The target is a bacterial nucleotidyltransferase domain-containing protein, or possibly a single domain of it.

Target sequence: MPELQVEPKDLRIIQRILRTLVPGMEVWAFGSRVHGENLKPFSDLDLVVISPVPLPCLQMLDLKEAFTESDLPFKVDLLDWSTLGESFRKKIAQSYLVVQLS

Starting minibinder sequence: SAENERMTEAIAGHVRRLIPHLEAGYGDDAAALIAQGRRLLEQAKRVRTPPEILAFALDVMAYLDDGQRFRVPMDRLRQ

Modelled complex:
Amino acid sequence: MPELQVEPKDLRIIQRILRTLVPGMEVWAFGSRVHGENLKPFSDLDLVVISPVPLPCLQMLDLKEAFTESDLPFKVDLLDWSTLGESFRKKIAQSYLVVQLS
Amino acid sequence: SAENERMTEAIAGHVRRLIPHLEAGYGDDAAALIAQGRRLLEQAKRVRTPPEILAFALDVMAYLDDGQRFRVPMDRLRQ
């Protein structure tokens, strides 16, 4: 199975932020760091929180602040599953890795 | 309402916390983003209604996303 293409130190930062701010929620990675196509060292990390309802805006802001203040060497593009269109959901579901289990 | 004011201030707090980080670590390189943050804090003074609060929150989310460009150089500057 493919591995998430981030350095172990960066994975620990990502996991700590998610565990702290969205405890018990499933989170997927998708995009170039999952399938490897056109991957660059500075490529964004695409994450989606698998939420049954829209995340409160203050919770999403806390997540974005944590990633902005982190030492990650790339941007994190953080999405809320419940707000995505069906076509995009199907595309994500074709190729993803679980970063946090519910 | 008091709830609307509390929410607006919580959202604005994210901008208030990022500006000094940018000023301390990035100075002239982040000048445009610092100025944008200051404009967002002025905008917060005029936010009144729930639709305006949502629009402001979305603007602050974009601002925080843009701030990610500057989160690494602090370690490089310490070398």

Every structure here is a prediction, and the verdicts on binding are computed from those structures rather than measured.

How do Q68N and R71K alter the binder's interaction with the target? They are predicted to diminish it. Both sit on the binder's third helix. The shorter Asn68 keeps the glutamine's hydrogen bond to the backbone of target Val76 but stops packing against target Thr68. Lys71, like the arginine before it, bonds to the backbone of a target loop. Binder Leu64 also loses its backbone hydrogen bond to Thr68, so a looser fit there may be the cost. The starting design remains the parent, the best so far, on which each step builds.

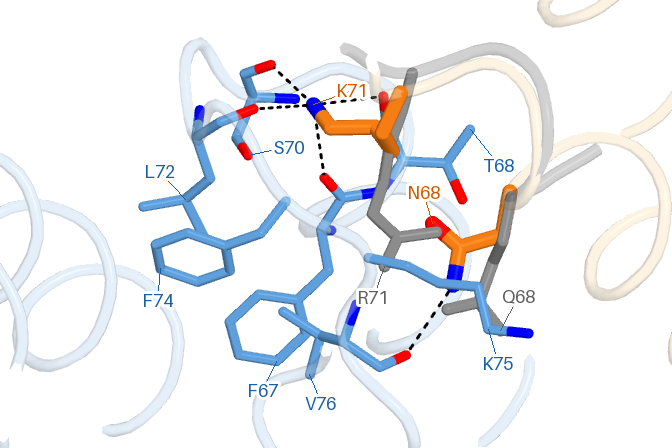
Q68N and R71K near target Phe67, Thr68, Leu72 and Val76, with the old binder laid onto the new pose, old side chains gray, new ones orange and target residues blue. The close-ups each come from a single predicted structure, whose polar contacts are dashed; a bond that most other predictions lack is treated as absent in the text.

Could A10E and Q68D weaken the interaction? Yes, and by a lot, according to the prediction. No reliable complex emerges. In the parent, Ala10 on the binder's first helix rests against target Leu58, an unpromising neighbor for a charge. Aspartate at binder position 68 also lacks the amide that lets glutamine donate a hydrogen bond. Either edit could be responsible.

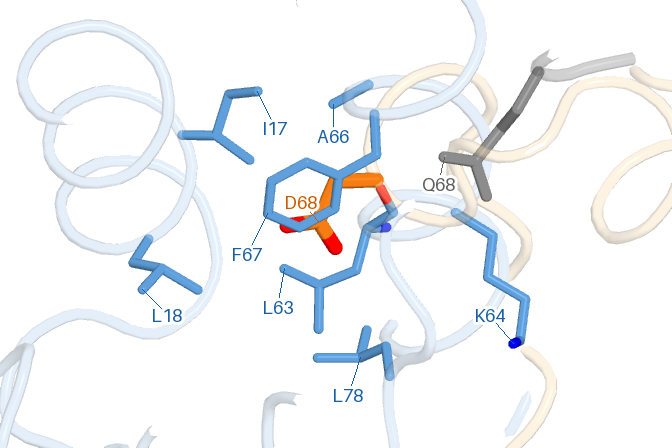
Q68D laid onto the parent's pose, with target residues including Leu63, Lys64 and Phe67.

Would L18I and Q68R be expected to raise or lower binding? Lower it sharply, most likely. Binder Leu18 and Gln68 both pack against target Thr68 in the parent. Isoleucine branches closer to the backbone, while arginine brings length and positive charge near target Lys75. Both could disturb the fit, though the model cannot place this variant dependably.

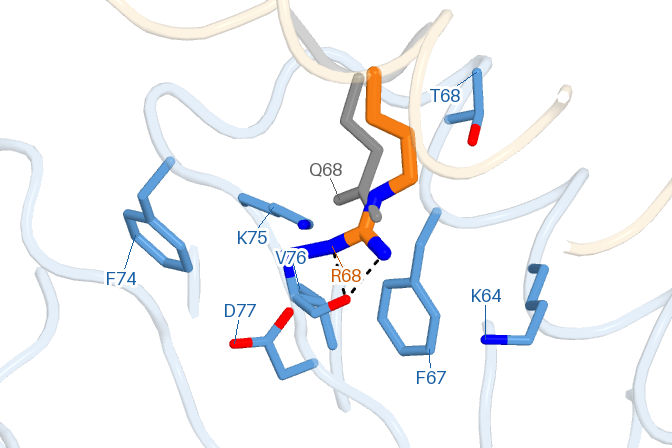
Q68R with target Phe67, Thr68, Lys75 and Val76.

Is the A57E and L64M variant a gain, a loss or neutral? A large predicted loss, with no trustworthy binding arrangement. On the binder's third helix, Ala57 only grazes target Cys57 and Leu61, and Leu64 lies against target Lys64 and Glu65. Glutamate may be unwelcome beside the nonpolar pair, or flexible methionine may fill the leucine's space poorly.

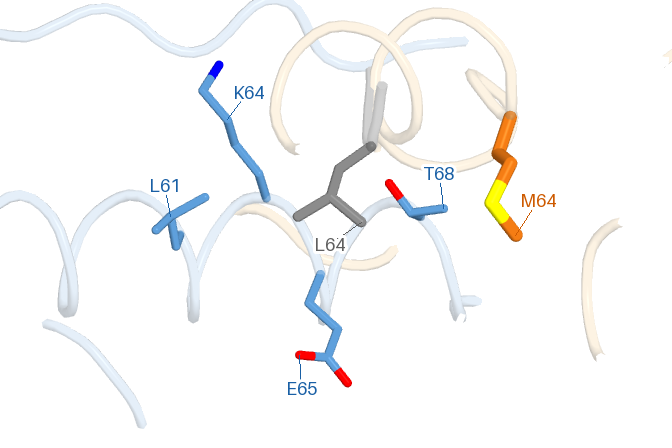
L64M laid onto the parent's pose, beside target Leu61, Lys64, Glu65 and Thr68.

What do L64A and V72T do to the interaction? They greatly diminish it in the model, leaving the docking uncertain. Alanine removes most of the side chain that binder Leu64 lays against the target helix. Threonine keeps the shape of binder Val72 but adds a hydroxyl where it meets target Pro73. Both give up nonpolar surface, a plausible cause.

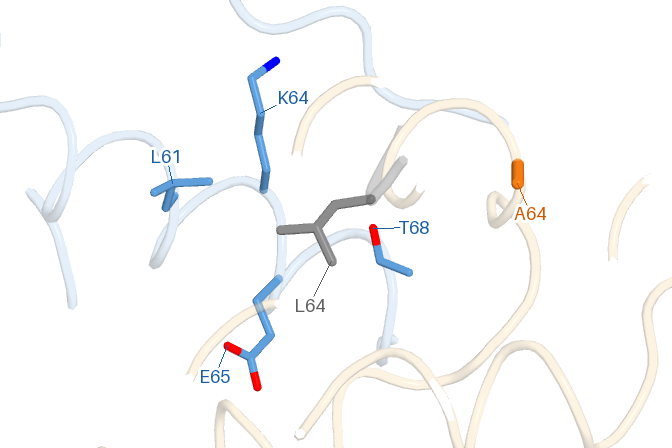
L64A laid onto the parent's pose, near target Leu61, Lys64, Glu65 and Thr68.

Could H21R and Q43R weaken binding? Unlikely; they are predicted to strengthen it considerably. His21, on the binder's first helix, has no lasting contact with the target, but Arg21 reaches target Glu69, an acidic partner suited to its charge. Position 43, on the second helix, stays out of contact. That makes H21R the likelier contributor, although it is not tested alone. This variant becomes the parent.

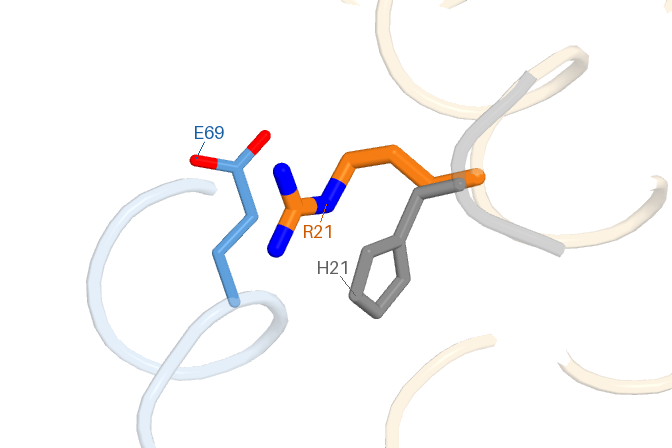
H21R with target Glu69.

Relative to this parent, should Q68M and M74A raise or lower binding? Lower it substantially, the prediction says. Binder Met68 packs against target Phe67, Thr68, Lys75 and Val76, but cannot make the glutamine's hydrogen bond to the Val76 backbone. Shrinking binder Met74 to alanine gives up its contact with target Phe42. The extra packing at position 68 apparently cannot cover these losses.

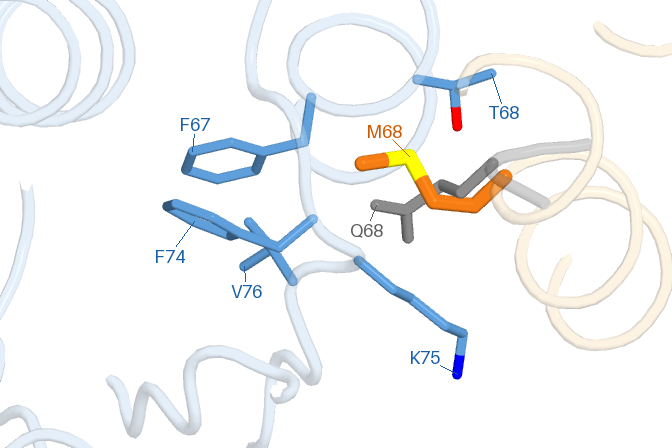
Q68M among target Phe67, Thr68, Lys75 and Val76.

Do L64E and D75E count as a gain, a loss or neutral? A heavy loss in predicted binding, and no convincing complex forms. Binder Glu64 would replace a nonpolar side chain with a negative charge next to target Glu65. That looks more disruptive than lengthening binder Asp75, which just brushes target Lys75.

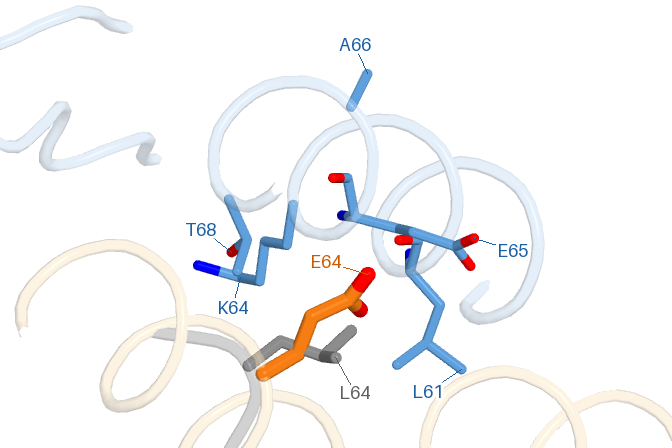
L64E laid onto the parent's pose, with target Leu61, Lys64, Glu65 and Thr68.

How do R69D and V72L change the interaction? It is predicted to be much diminished. Binder Arg69 lies at the fringe of target Lys75, so an acid there looks reasonable on paper. Binder Val72 packs against target Phe42 and Phe74 in the parent, where leucine may be too long. With no reliable placement for the variant, the cause stays open.

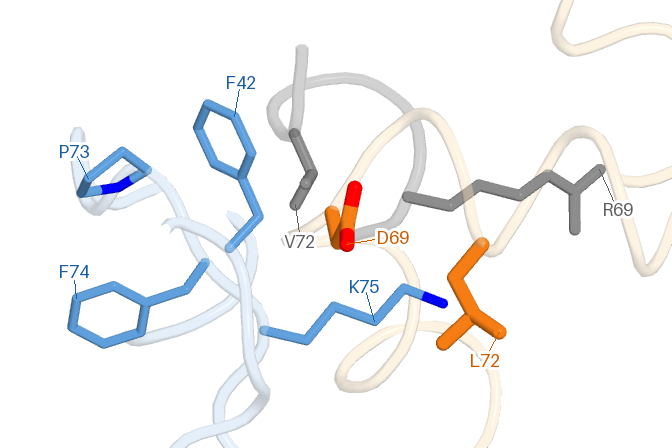
R69D and V72L laid onto the parent's pose, near target Phe42, Pro73, Phe74 and Lys75.

Could M61K and Q68L weaken the interaction? Yes, severely in the model, which finds no dependable fit. Binder Met61 nestles among target Cys57, Met60, Leu61 and Lys64. Lysine would put a charge into that mostly oily patch, beside another positive charge. Leucine at binder position 68, meanwhile, cannot make the side-chain hydrogen bond to target Val76.

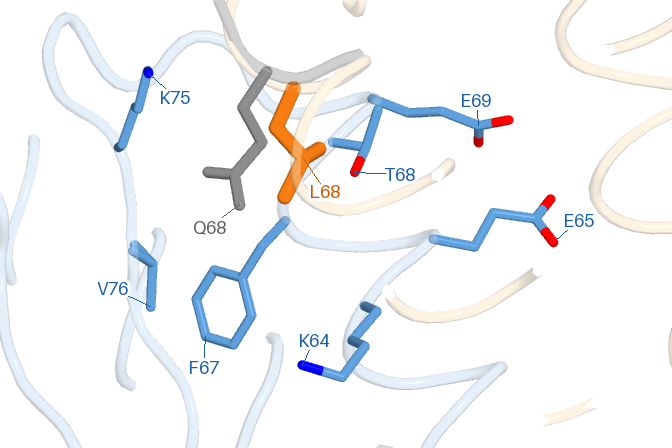
Q68L laid onto the parent's pose, with target Phe67, Thr68, Lys75 and Val76.

Are M61H and M74L expected to raise or lower binding? Lower it by a wide margin, most likely, and the geometry is again uncertain. Histidine is more polar and rigid than binder Met61, and may suit the patch around target Met60 and Leu61 poorly. Leucine keeps binder position 74 nonpolar, but might not reach target Phe42 as methionine does.

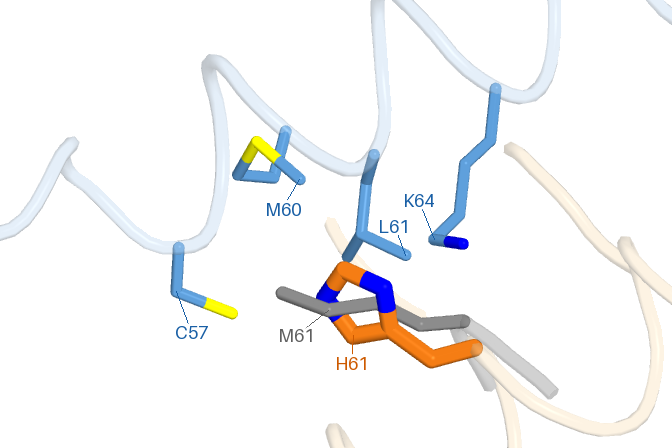
M61H beside target Cys57, Met60, Leu61 and Lys64.

Gain, loss or neutral for A10L and L64Y? A large loss, as modelled. The binder shifts, and neither enlarged side chain holds a steady contact, whereas Ala10 meets target Leu58 and Leu64 meets target Lys64 and Glu65 in the parent. Binder Arg71 also loses bonds to the backbone of target Phe67 and Leu72. The interface may lack room for the added bulk.

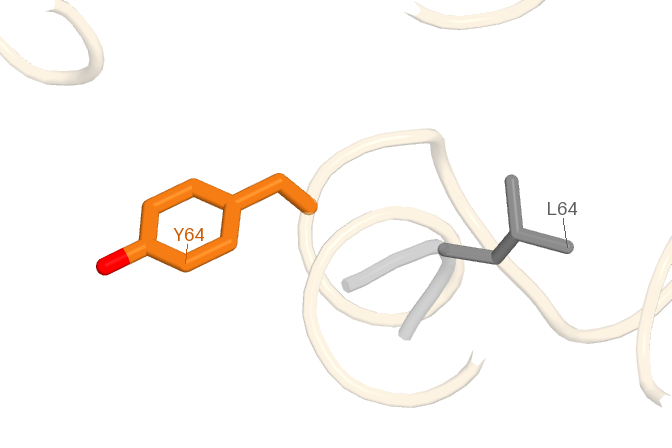
L64Y, with the old binder laid onto the new pose and no target residue close enough to draw.

What effect do H14L and G67M have on the interaction? They are predicted to diminish it. Leu14, on the binder's first helix, still packs against target Leu61 and Glu65, but loses the histidine's hydrogen bond to Glu65 and its contact with target Asp62. Binder Met67 covers target Thr68, which glycine only skims, while binder Leu18 loses touch with it. Trading a polar bond for packing seems a poor exchange here.

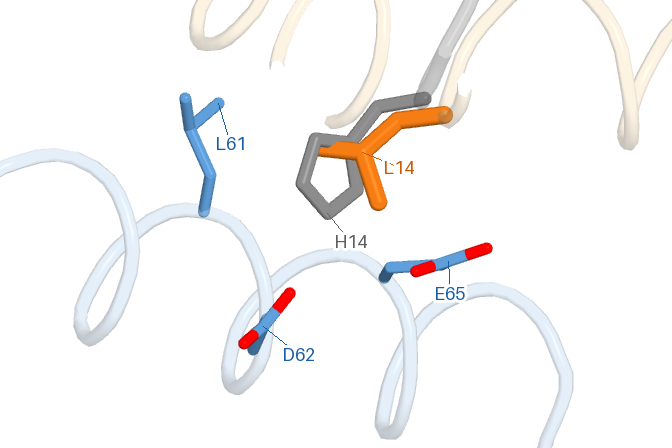
H14L with target Leu61, Asp62 and Glu65.

Might G25R and A62D weaken binding? Unlikely; they should strengthen it, by the model's account. Binder Gly25 has no side chain to offer, but Arg25 forms a salt bridge with Asp71 in the target loop. Binder position 62 stays clear of the target. Although binder Arg71 loses some loop contacts, the new bridge plausibly explains the gain. Both edits carry forward into the new parent.

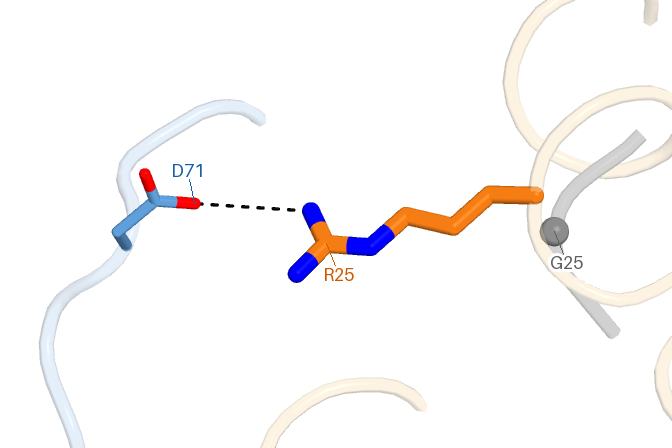
G25R with target Asp71.

Would A32P and Q36R raise or lower binding? Neither; predicted binding stays about the same. Both positions lie on the binder's second helix and make no steady target contact before or after, which probably explains why even a proline passes unnoticed. The parent is kept.

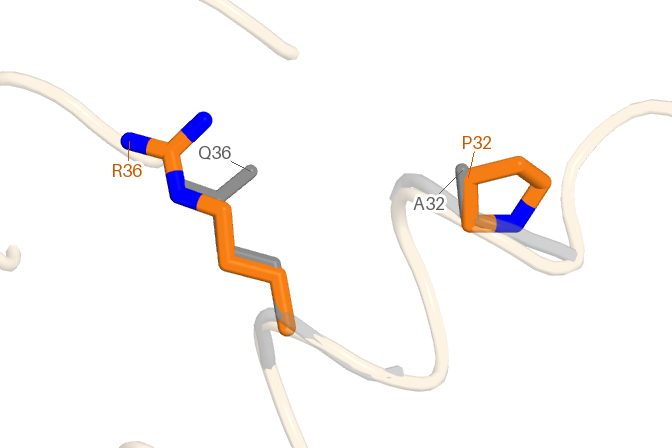
A32P and Q36R, with no target residue near enough to draw.

Are R71K and V72I a gain, a loss or neutral? Roughly neutral in the prediction. Binder Arg71 bonds to the backbone of target Phe67, Thr68, Ser70 and Leu72, and lysine keeps only the Thr68 bond. Binder Ile72 retains the valine's packing on target Pro73 and Phe74 and adds Lys75, perhaps compensating. Lysine's acceptability here hints that Q68N was the costlier edit in the first step. Neither edit is kept.

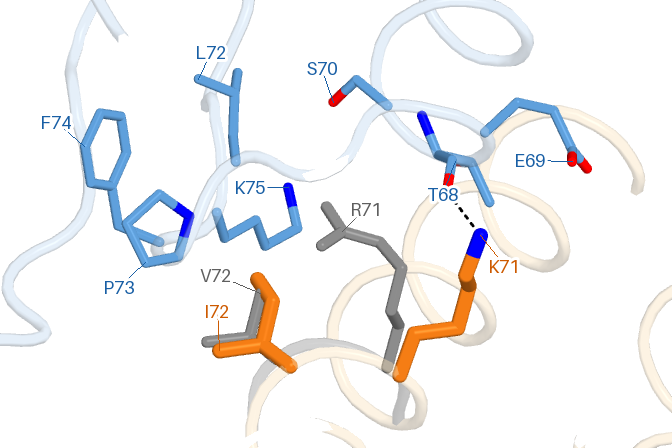
R71K and V72I near target Thr68, Leu72, Pro73, Phe74 and Lys75.

How do A12K and E23R alter the interaction? They leave it essentially unaltered in the model. Neither binder position engages the target, before or after. Added positive charge seems of little use without an acidic partner in reach, and the parent stands.

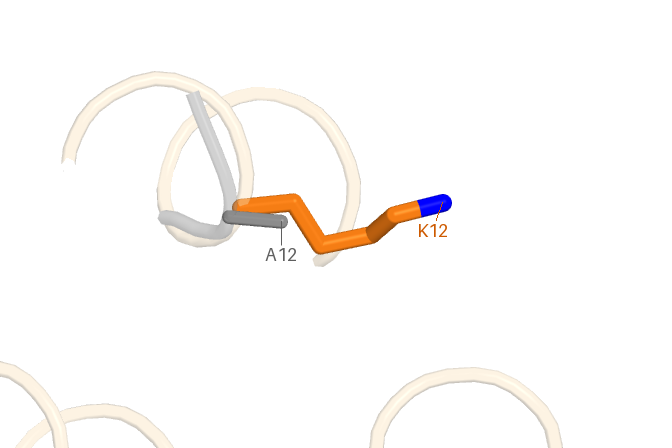
A12K, with no target residue close enough to show.

Could Q68T and R71Q weaken the interaction? Yes, a steep drop is predicted. The binder's new threonine bonds to target Thr68 but gives up the bond to the Val76 backbone. Binder Gln71 holds only the Thr68 backbone, as lysine does, but carries no charge. The salt bridges from binder Arg21 and Arg25 also disappear, suggesting that the disturbance spreads to the first helix.

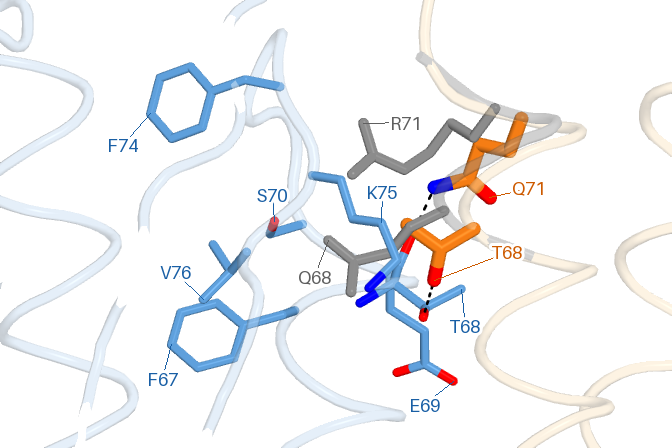
Q68T and R71Q with target Phe67, Thr68, Ser70, Lys75 and Val76.

Should I11L and R25Q raise or lower binding? Lower it greatly, the model suggests, with no reliable complex to inspect. Glutamine cannot keep binder Arg25's salt bridge to target Asp71. Earlier parents dock without that bridge, though, so reshaping binder Ile11 where it packs against target Leu61 may matter as well.

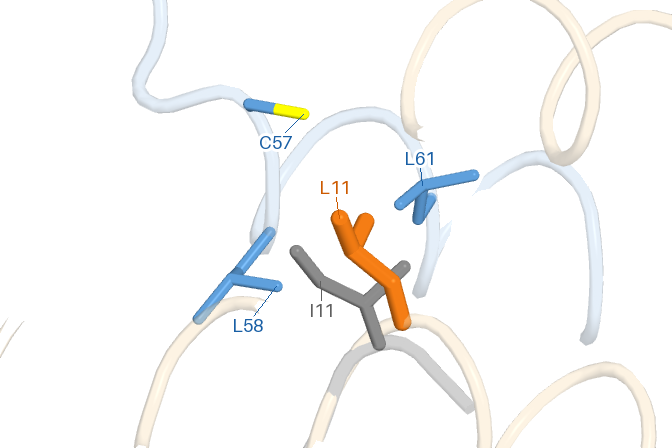
I11L near target Cys57, Leu58 and Leu61.

The best design overall carries H21R, Q43R, G25R and A62D. It is predicted to bind far better than the start, with a confidently modelled interface.

Final sequence: SAENERMTEAIAGHVRRLIPRLEARYGDDAAALIAQGRRLLERAKRVRTPPEILAFALDVMDYLDDGQRFRVPMDRLRQ

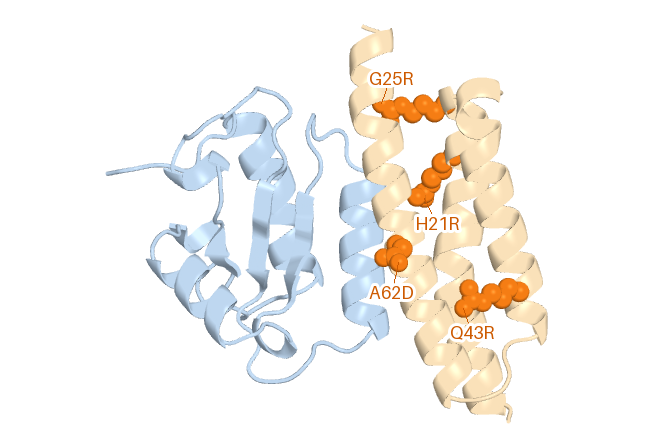
The whole final complex, with the target pale blue, the binder pale orange and side chains that differ from the start as orange spheres.

So what does this target want? The predictions favor a binder whose first and third helices fit closely against the target helix from Cys57 to Glu69 and the loop after it. Binder Met7, Ala10, Ile11, Val60 and Met61 supply nonpolar cover around target Leu58 and Leu61. Binder Leu18 and Leu64 continue the packing, and valine or isoleucine at position 72 suits target Pro73 and Phe74.

On the polar side, the predictions favor binder His14 and Arg17 facing target Glu65, Arg21 facing Glu69 and Arg25 facing Asp71, with binder Asp65 pairing with target Lys64. Binder position 68 appears to need glutamine, which combines packing with a bond to the target's Val76 backbone. Position 71 does best with a long, positive hydrogen-bond donor, arginine or possibly lysine.

The predictions argue against replacing binder Gln68 or Leu64, putting polar groups at position 61, or adding charge or bulk at position 10. Because every step pairs two edits, these preferences are inferences. The most promising move in the models is to preserve that core and extend arginines from its edge toward the target's unpaired acidic residues.